Target: DUF2007 domain-containing protein

Target sequence: MTGDDVRVFRHPNALLVSHVHNVLASAGLVPTLRNMTLGGGAGELPPGECEPEVWVPAGHRLRAEALVEEALDGPAEPPPDWRCPACGEWLEGAFDACWQCNRERPR

Starting nanobody, numbered sequentially along the chain: QVQLQESGGGLVQPGGSLRLSCAASGDISRFVLKGWYRQSPGKQRELVATIFNNGNTEHVYSVKGRFTISRENAKNAWYLQMNSLKPEDTGVYYCHAIGRTESDSWGQGTQVTVSS

Here is the predicted structure of the unmutated complex.
Amino acid sequence: MTGDDVRVFRHPNALLVSHVHNVLASAGLVPTLRNMTLGGGAGELPPGECEPEVWVPAGHRLRAEALVEEALDGPAEPPPDWRCPACGEWLEGAFDACWQCNRERPR
Amino acid sequence: QVQLQESGGGLVQPGGSLRLSCAASGDISRFVLKGWYRQSPGKQRELVATIFNNGNTEHVYSVKGRFTISRENAKNAWYLQMNSLKPEDTGVYYCHAIGRTESDSWGQGTQVTVSS
Repeated sequence: MTGDDVRVFRHPNALLVSHVHNVLASAGLVPTLRNMTLGGGAGELPPGECEPEVWVPAGHRLRAEALVEEALDGPAEPPPDWRCPACGEWLEGAFDACWQCNRERPR
Repeated sequence: QVQLQESGGGLVQPGGSLRLSCAASGDISRFVLKGWYRQSPGKQRELVATIFNNGNTEHVYSVKGRFTISRENAKNAWYLQMNSLKPEDTGVYYCHAIGRTESDSWGQGTQVTVSS
């Protein structure tokens, strides 16, 4: 390692922290997870446990902070709306599958 | 404080479909994570599906391909479309949400029964 890592996200819910990690990893920022606890699936921490965290190399801090905001609030330009090829339903860009017929977004 | 209320539960035959709705009393864009849990008889509450604000979804393996989570921000609601229902899907279904710094919000629950 050529520099210190910095924390860019912390939250008691492990599903949310894993989600943020995956967004940063997809962007190539080499994130690491700390304090991940696999309790219950609800994301609540047992008493005395440290909160899950996402860390990145310090050189990536500003890009990572911007992507954390996008992961939490959605992209500034959301994916385009699409039409389900099976039933013709128009869907908001945030949907990955048609809620009416369960067909996935075309690639 | 935003309140959550489930609807759409009921009795259905195996192989049937139901659509659950979660209605929120306020703007759901404040939640960074929205989802559904269920509690089957004699078991602990378990995650079913989650949707994040960037549109990514996750589903527990046992429902993948059969259940789909979705949302409508304009209606302050999110949904669980349940297809190909099996008796083991029987339980009380709860909607769930978390804000950036807020504690968990839970609905009251809606009963889903899959039986002949």

None of these binders has been made or tested, and all structures and binding effects are predictions.

## Design 1: F52T

The swap F52T is predicted to loosen the binder's hold on the target greatly. In the template (the best design so far, here the starting nanobody), F52 of CDR2 lies against the target's helical residues L15, L16 and H19. With threonine, no reliable bound pose emerges. A small polar side chain probably cannot cover the surface that the phenyl ring does.

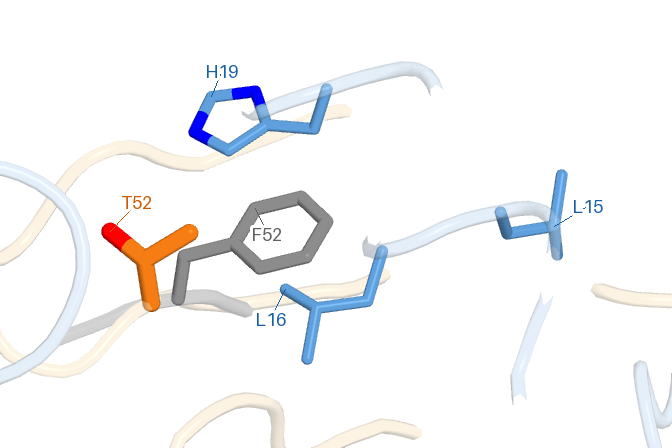
F52T beside target L15, L16 and H19, with the old side chain gray, the new one orange and target residues blue. In every panel, a dashed line is a polar contact in that particular model; the text counts only contacts that most of the models share.

## Design 2: L33V+G55A

When L33V+G55A is introduced, the modelled complex is weaker. V33 in CDR1 still meets target L16, as leucine does. In CDR2, G55 grazes target A94 and D96, while A55 grazes only A94, and framework S70 loses contact with target F95. The shorter side chain or the loss of a flexible glycine could be responsible.

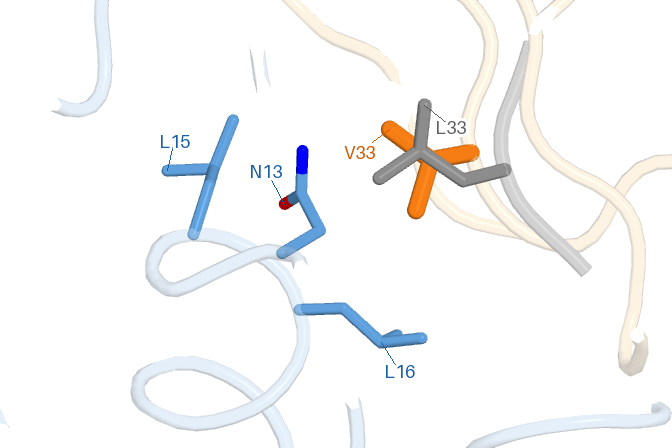
L33V with target N13, L15 and L16.

## Design 3: N54F+R100S

N54F+R100S seems to hurt predicted binding badly. No dependable pose is found. In the template, N54 of CDR2 only brushes the target around H19 and A71, whereas R100 of CDR3 forms salt bridges with target E69 and D73 and rests on L72. Serine cannot supply that charge, and phenylalanine may crowd position 54, but the two effects cannot be separated.

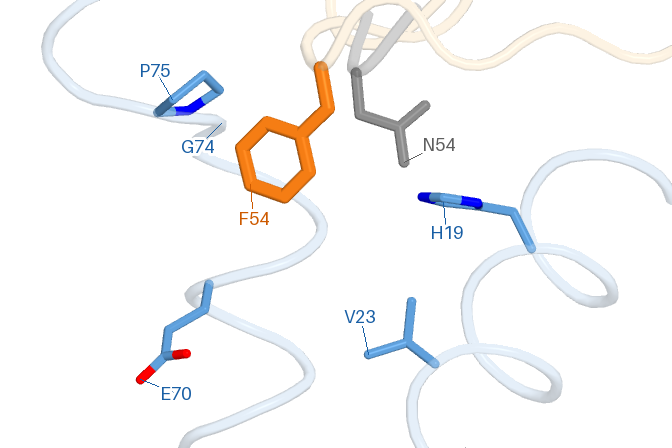
N54F with target H19, V23, E70, G74 and P75.

## Design 4: F52S+R100E

With F52S+R100E, interaction with the target is expected to be strongly disfavoured. The binder again lacks a credible pose. Serine removes the ring that covers target L15, L16 and H19, and glutamate puts a negative charge where arginine pairs with target E69 and D73. Either could be enough.

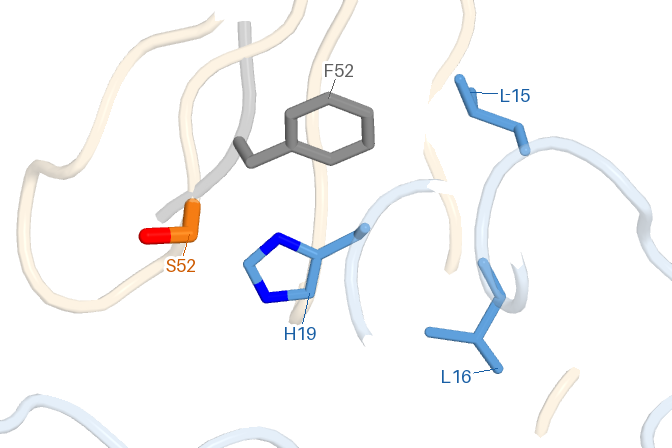
F52S with target L15, L16 and H19.

## Design 5: N54D

The N54D variant is predicted to gain affinity. Where asparagine only skims the surface, D54 hydrogen-bonds to target H19 and sits against A71. Aspartate is about the same size, and its carboxylate is a good acceptor for a histidine NH, which likely explains the gain. Binder I98 also trades target N13 for H11, and binder N53 loses its contact with target D73. This design becomes the template.

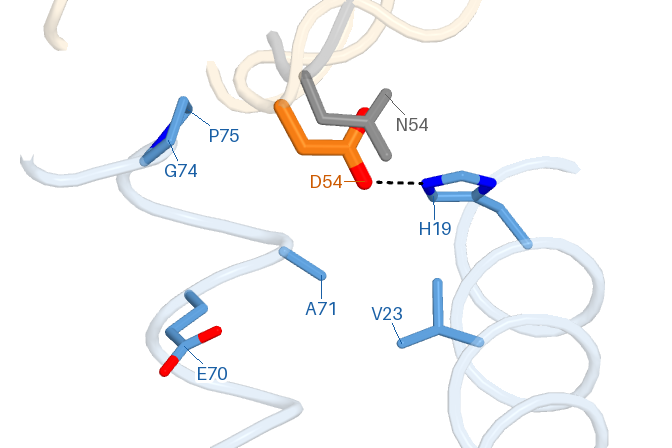
N54D among target H19, V23, E70 and A71.

## Design 6: L33S+D54W

L33S+D54W makes the computed hold on the target much looser. No convincing pose remains. Serine withdraws the binder's hydrophobic contact with target L16, while tryptophan replaces the carboxylate bonded to target H19 with a bulky ring. Both are plausible causes.

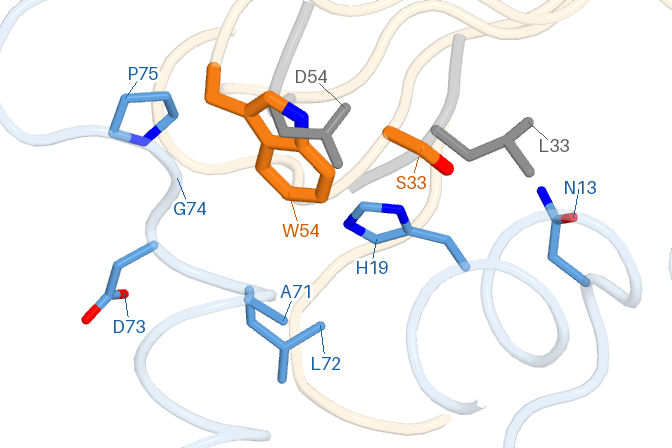
L33S+D54W with target N13, H19, A71 and L72.

## Design 7: D104E

When D104E is introduced, the predicted complex is about as stable as before. Neither acid makes a lasting target contact from this CDR3 position, so the extra methylene probably has little to act on. Binder I98 regains contact with target N13 without evident benefit, and the template keeps D104.

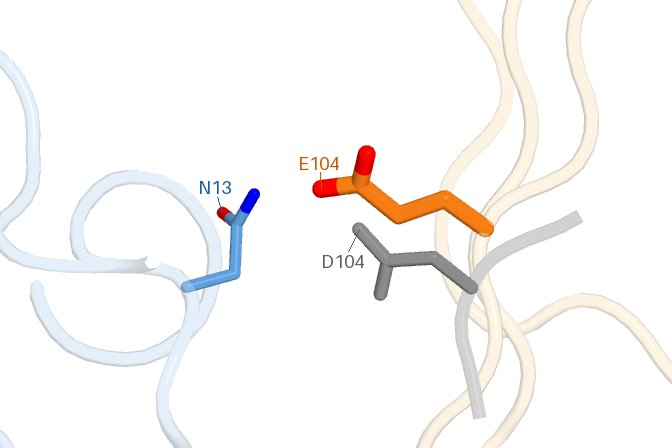
D104E with target N13.

## Design 8: F52T+E102L

F52T+E102L appears very damaging to modelled binding. In the template, E102 of CDR3 leans on target P12 and lies near the like charge of target E51. Leucine would remove that repulsion, yet the variant has no reliable pose. F52T is that disruptive alone, so little can be learned about E102L.

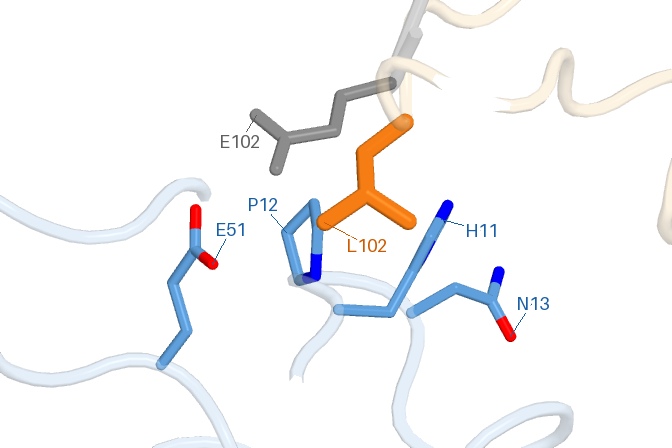
E102L near target H11, P12, N13 and E51, with the variant laid onto the earlier design's pose.

## Design 9: F52L+E102L

In the F52L+E102L variant, the predicted interaction is heavily disfavoured. Leucine keeps position 52 hydrophobic, but still no trustworthy pose appears. The patch at target L15, L16 and H19 may need a broad, flat ring, although a cost from E102L cannot be excluded.

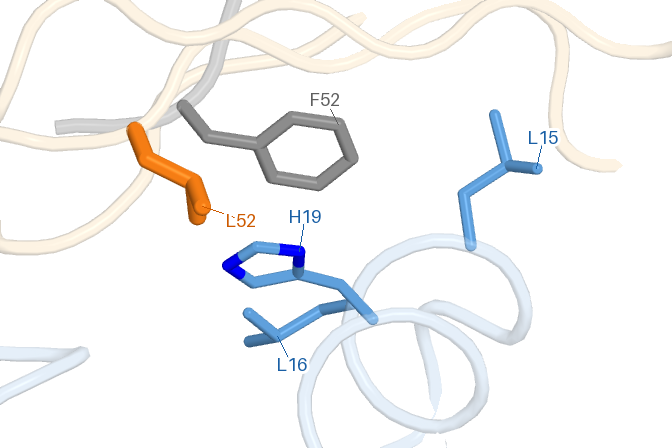
F52L with target L15, L16 and H19.

## Design 10: F52Y+G99F

The F52Y+G99F variant is expected to lose affinity. It docks in a shifted pose, with Y52 touching target H19 but no longer L15 or L16. In CDR3, the backbone hydrogen bond from G99 to target H11 disappears, and F99 finds no steady partner.

Binder D54 loses target H19 and A71, binder N53 moves its hydrogen bond from the backbone of target L72 to that of A71, and binder I98 picks up target N13 and L16. Either the added hydroxyl or the new ring at 99 could drive the shift.

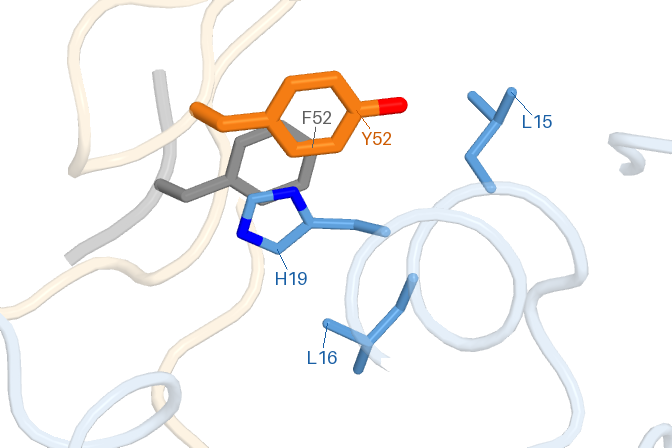
F52Y with target L15, L16 and H19.

## Design 11: F52P+D54E

The effect of F52P+D54E is a far looser predicted hold. The binder finds no settled pose. Proline removes the aromatic contact with target L15, L16 and H19 and constrains the CDR2 backbone. Glutamate keeps the charge at 54 but may overreach target H19, though the loss of F52 could account for everything.

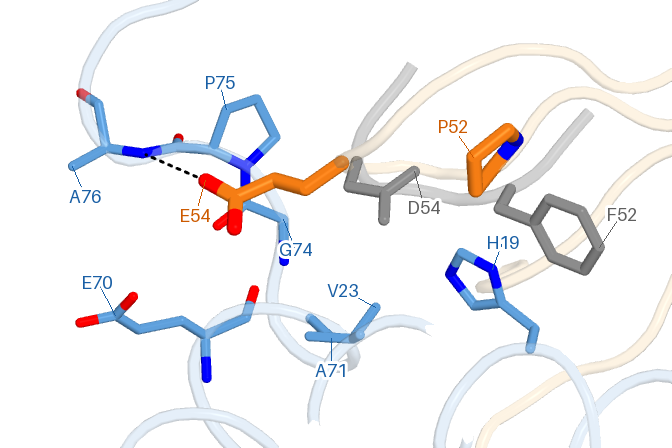
F52P+D54E with target H19, V23, E70 and A71.

## Design 12: L33N+F52L

With L33N+F52L in place, the computed complex is much weaker. Binder L33 and F52 both rest on target L16 in the template, and making one polar and the other smaller leaves no dependable pose. F52L fares as badly here as with E102L, which adds to the suspicion that leucine cannot replace the ring.

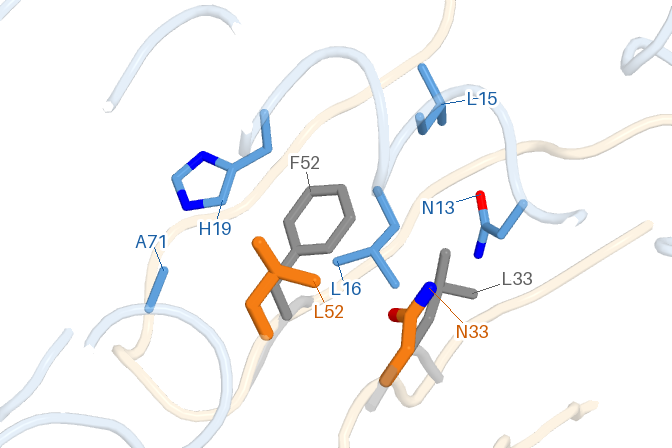
L33N+F52L with target N13, L15, L16 and H19.

## Design 13: L33F+E102F

L33F+E102F looks severely harmful to predicted binding. No credible pose is found even though F52 is intact. One new ring replaces the leucine against target L16, and the other replaces the glutamate beside target P12. Crowding at either site is possible, but the contacts do not establish a cause.

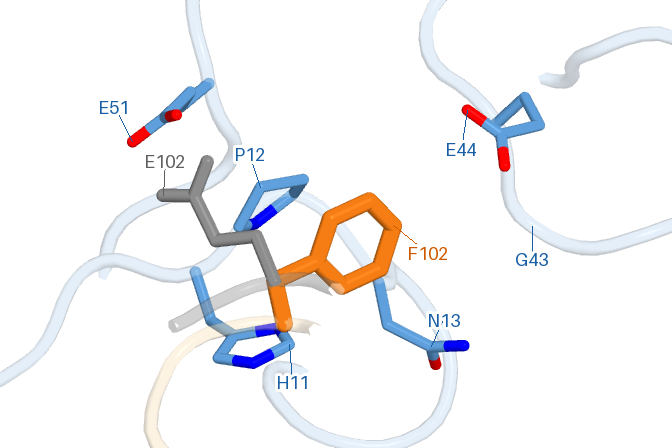
E102F with target H11, P12, N13 and E51.

## Design 14: T50N+R100K

Under T50N+R100K, the modelled interaction is essentially unaffected. Position 50 in CDR2 just grazes target L15 with either residue. K100 keeps the salt bridge to target D73 and the contact with L72, gives up E69, and makes a backbone hydrogen bond to H11. Binder L33 loses target L16. Compared with the serine and glutamate variants, this suggests that a long, positive side chain suits position 100. The template is unchanged.

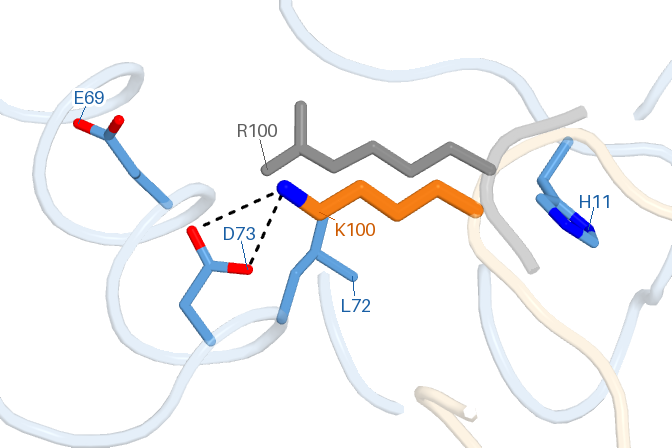
R100K with target H11, E69, L72 and D73.

## Design 15: V32M+N53F

The V32M+N53F variant loses predicted affinity. M32 in CDR1 keeps valine's contacts with target L16 and L72 and also reaches F9. F53 in CDR2 spreads over target L16, H19, V20, A71 and L72, but lacks asparagine's hydrogen bond to the L72 backbone.

The pose shifts: binder L47 leaves target L15, D54 leaves target A71, and I98 gains target N13. The added hydrophobic contact apparently does not make up for the disturbed fit.

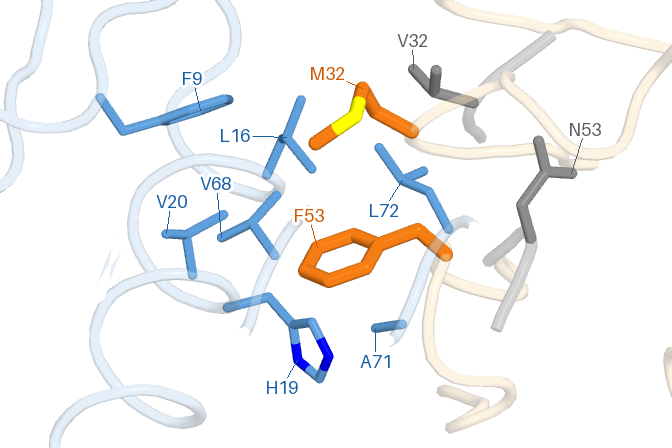
V32M+N53F with target F9, L16, H19, V20, A71 and L72.

## Design 16: G99H

G99H leaves the predicted hold neither tighter nor looser. H99 keeps glycine's hydrogen bond to target H11, which uses the binder's backbone and so need not depend on the side chain. Binder I98 moves from target H11 to N13. Position 99 seems able to accept some bulk, but the template retains glycine.

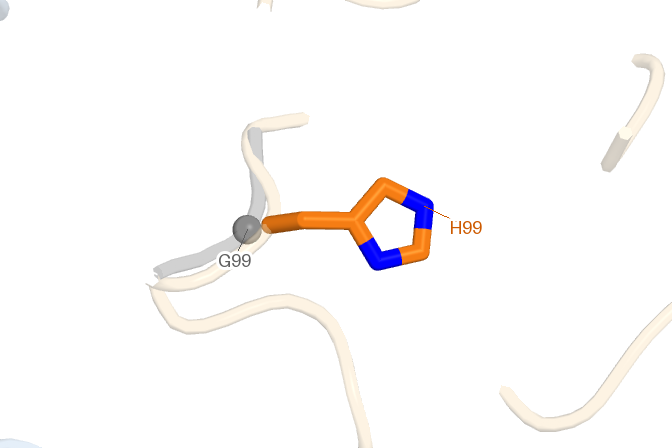
G99H, with no target residue close enough to be drawn.

## Design 17: N56V+I98V

When N56V+I98V is introduced, the modelled complex is tighter. V56 in CDR2 lies against target H19 as asparagine does, but offers a nonpolar surface. The shorter V98 in CDR3 touches target N13 instead of H11, and binder L33 now reaches target L15 too. A snugger fit around this helix is plausible, though neither swap can be credited alone. Both enter the template.

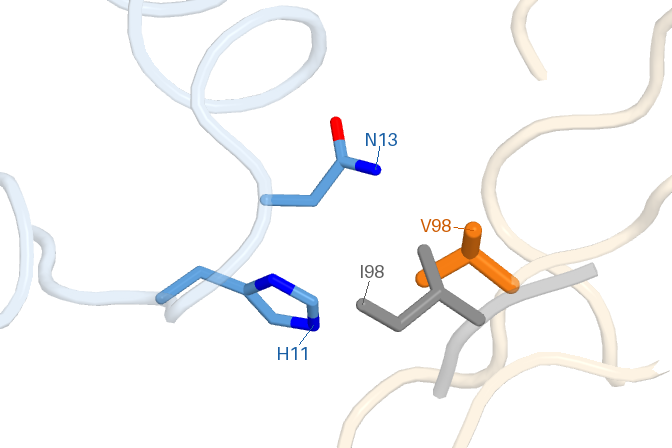
I98V with target H11 and N13.

## Design 18: L33H+E58Q

L33H+E58Q seems to matter little for predicted binding. H33 keeps leucine's contacts with target L15 and L16 and adds a hydrogen bond to N13. In CDR2, E58 brushes target N22, whereas Q58 brushes L15. Position 33 can therefore hold a polar ring in this setting, although the new bond brings no evident net gain. Neither swap is kept.

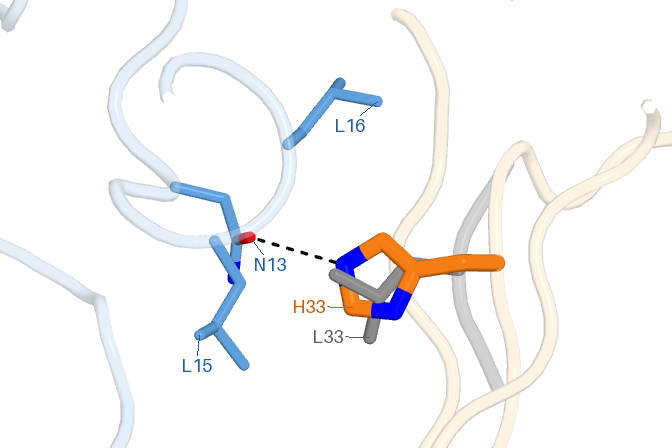
L33H with target N13, L15 and L16.

## Design 19: T101D+E102G

With T101D+E102G, the predicted interaction is more favoured. In the current template, neither CDR3 position has a steady target contact. Afterwards, D101 lightly touches target H11, and G102 grazes H11 and P12. Contacts this faint do not explain the gain, though glycine may help the loop settle. Both swaps are carried forward.

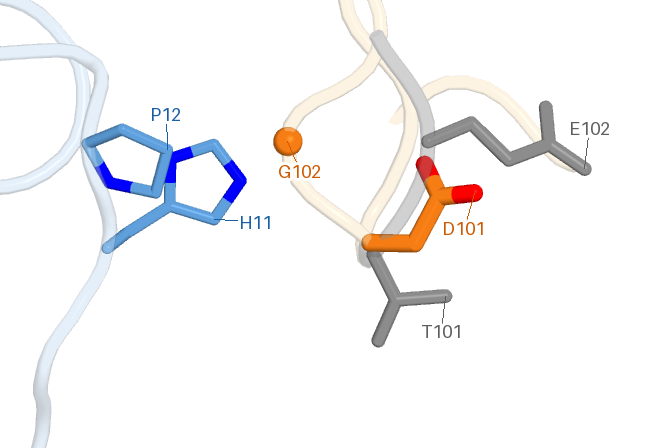
T101D+E102G near target H11 and P12, with the old binder laid onto the new pose.

## The resulting binder

Design 19 is the best overall, carrying N54D+N56V+I98V+T101D+E102G. It is predicted to bind far better than the starting nanobody, and its modelled interface is moderately confident.

Final sequence: QVQLQESGGGLVQPGGSLRLSCAASGDISRFVLKGWYRQSPGKQRELVATIFNDGVTEHVYSVKGRFTISRENAKNAWYLQMNSLKPEDTGVYYCHAVGRDGSDSWGQGTQVTVSS

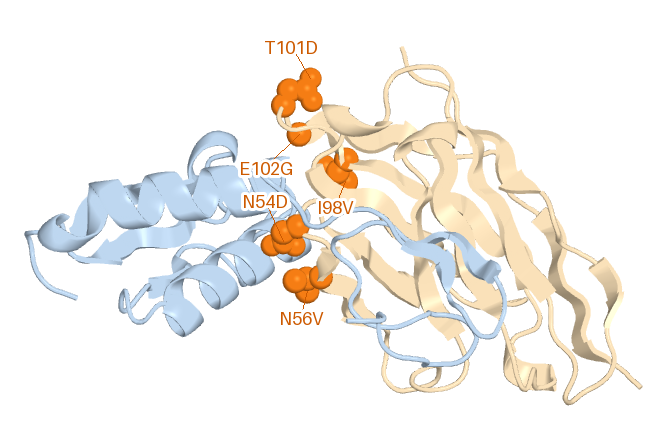
The whole final complex, with the target pale blue, the binder pale orange and side chains that differ from the start as orange spheres.

## What the target wants

The predictions favor hydrophobic cover over target L15, L16, H19 and L72, supplied by binder V32, L33, L47, F52 and V56. Phenylalanine at 52 has the clearest support: every design that replaces it fares worse, though only threonine is tried alone. Leucine suits position 33, and histidine appears tolerated.

Around that patch, they favor specific polar partners. Binder position 54 takes an aspartate for target H19, the only gain traced to a single swap. Position 53 appears to suit an asparagine bonded to the target L72 backbone, and position 100 an arginine or lysine facing the acidic E69 and D73 region.

Near target H11, P12 and N13, the favored CDR3 has V98, D101 and G102 and keeps the backbone hydrogen bond from position 99 to H11. Binder framework residues also meet target E92, F95 and W99, including a salt bridge from R71 to E92, but no swap tests their importance.

The predictions argue against giving up F52 or the positive charge at 100. Large hydrophobic residues at 53, 54 or 102 also look risky, although each is seen only alongside another swap.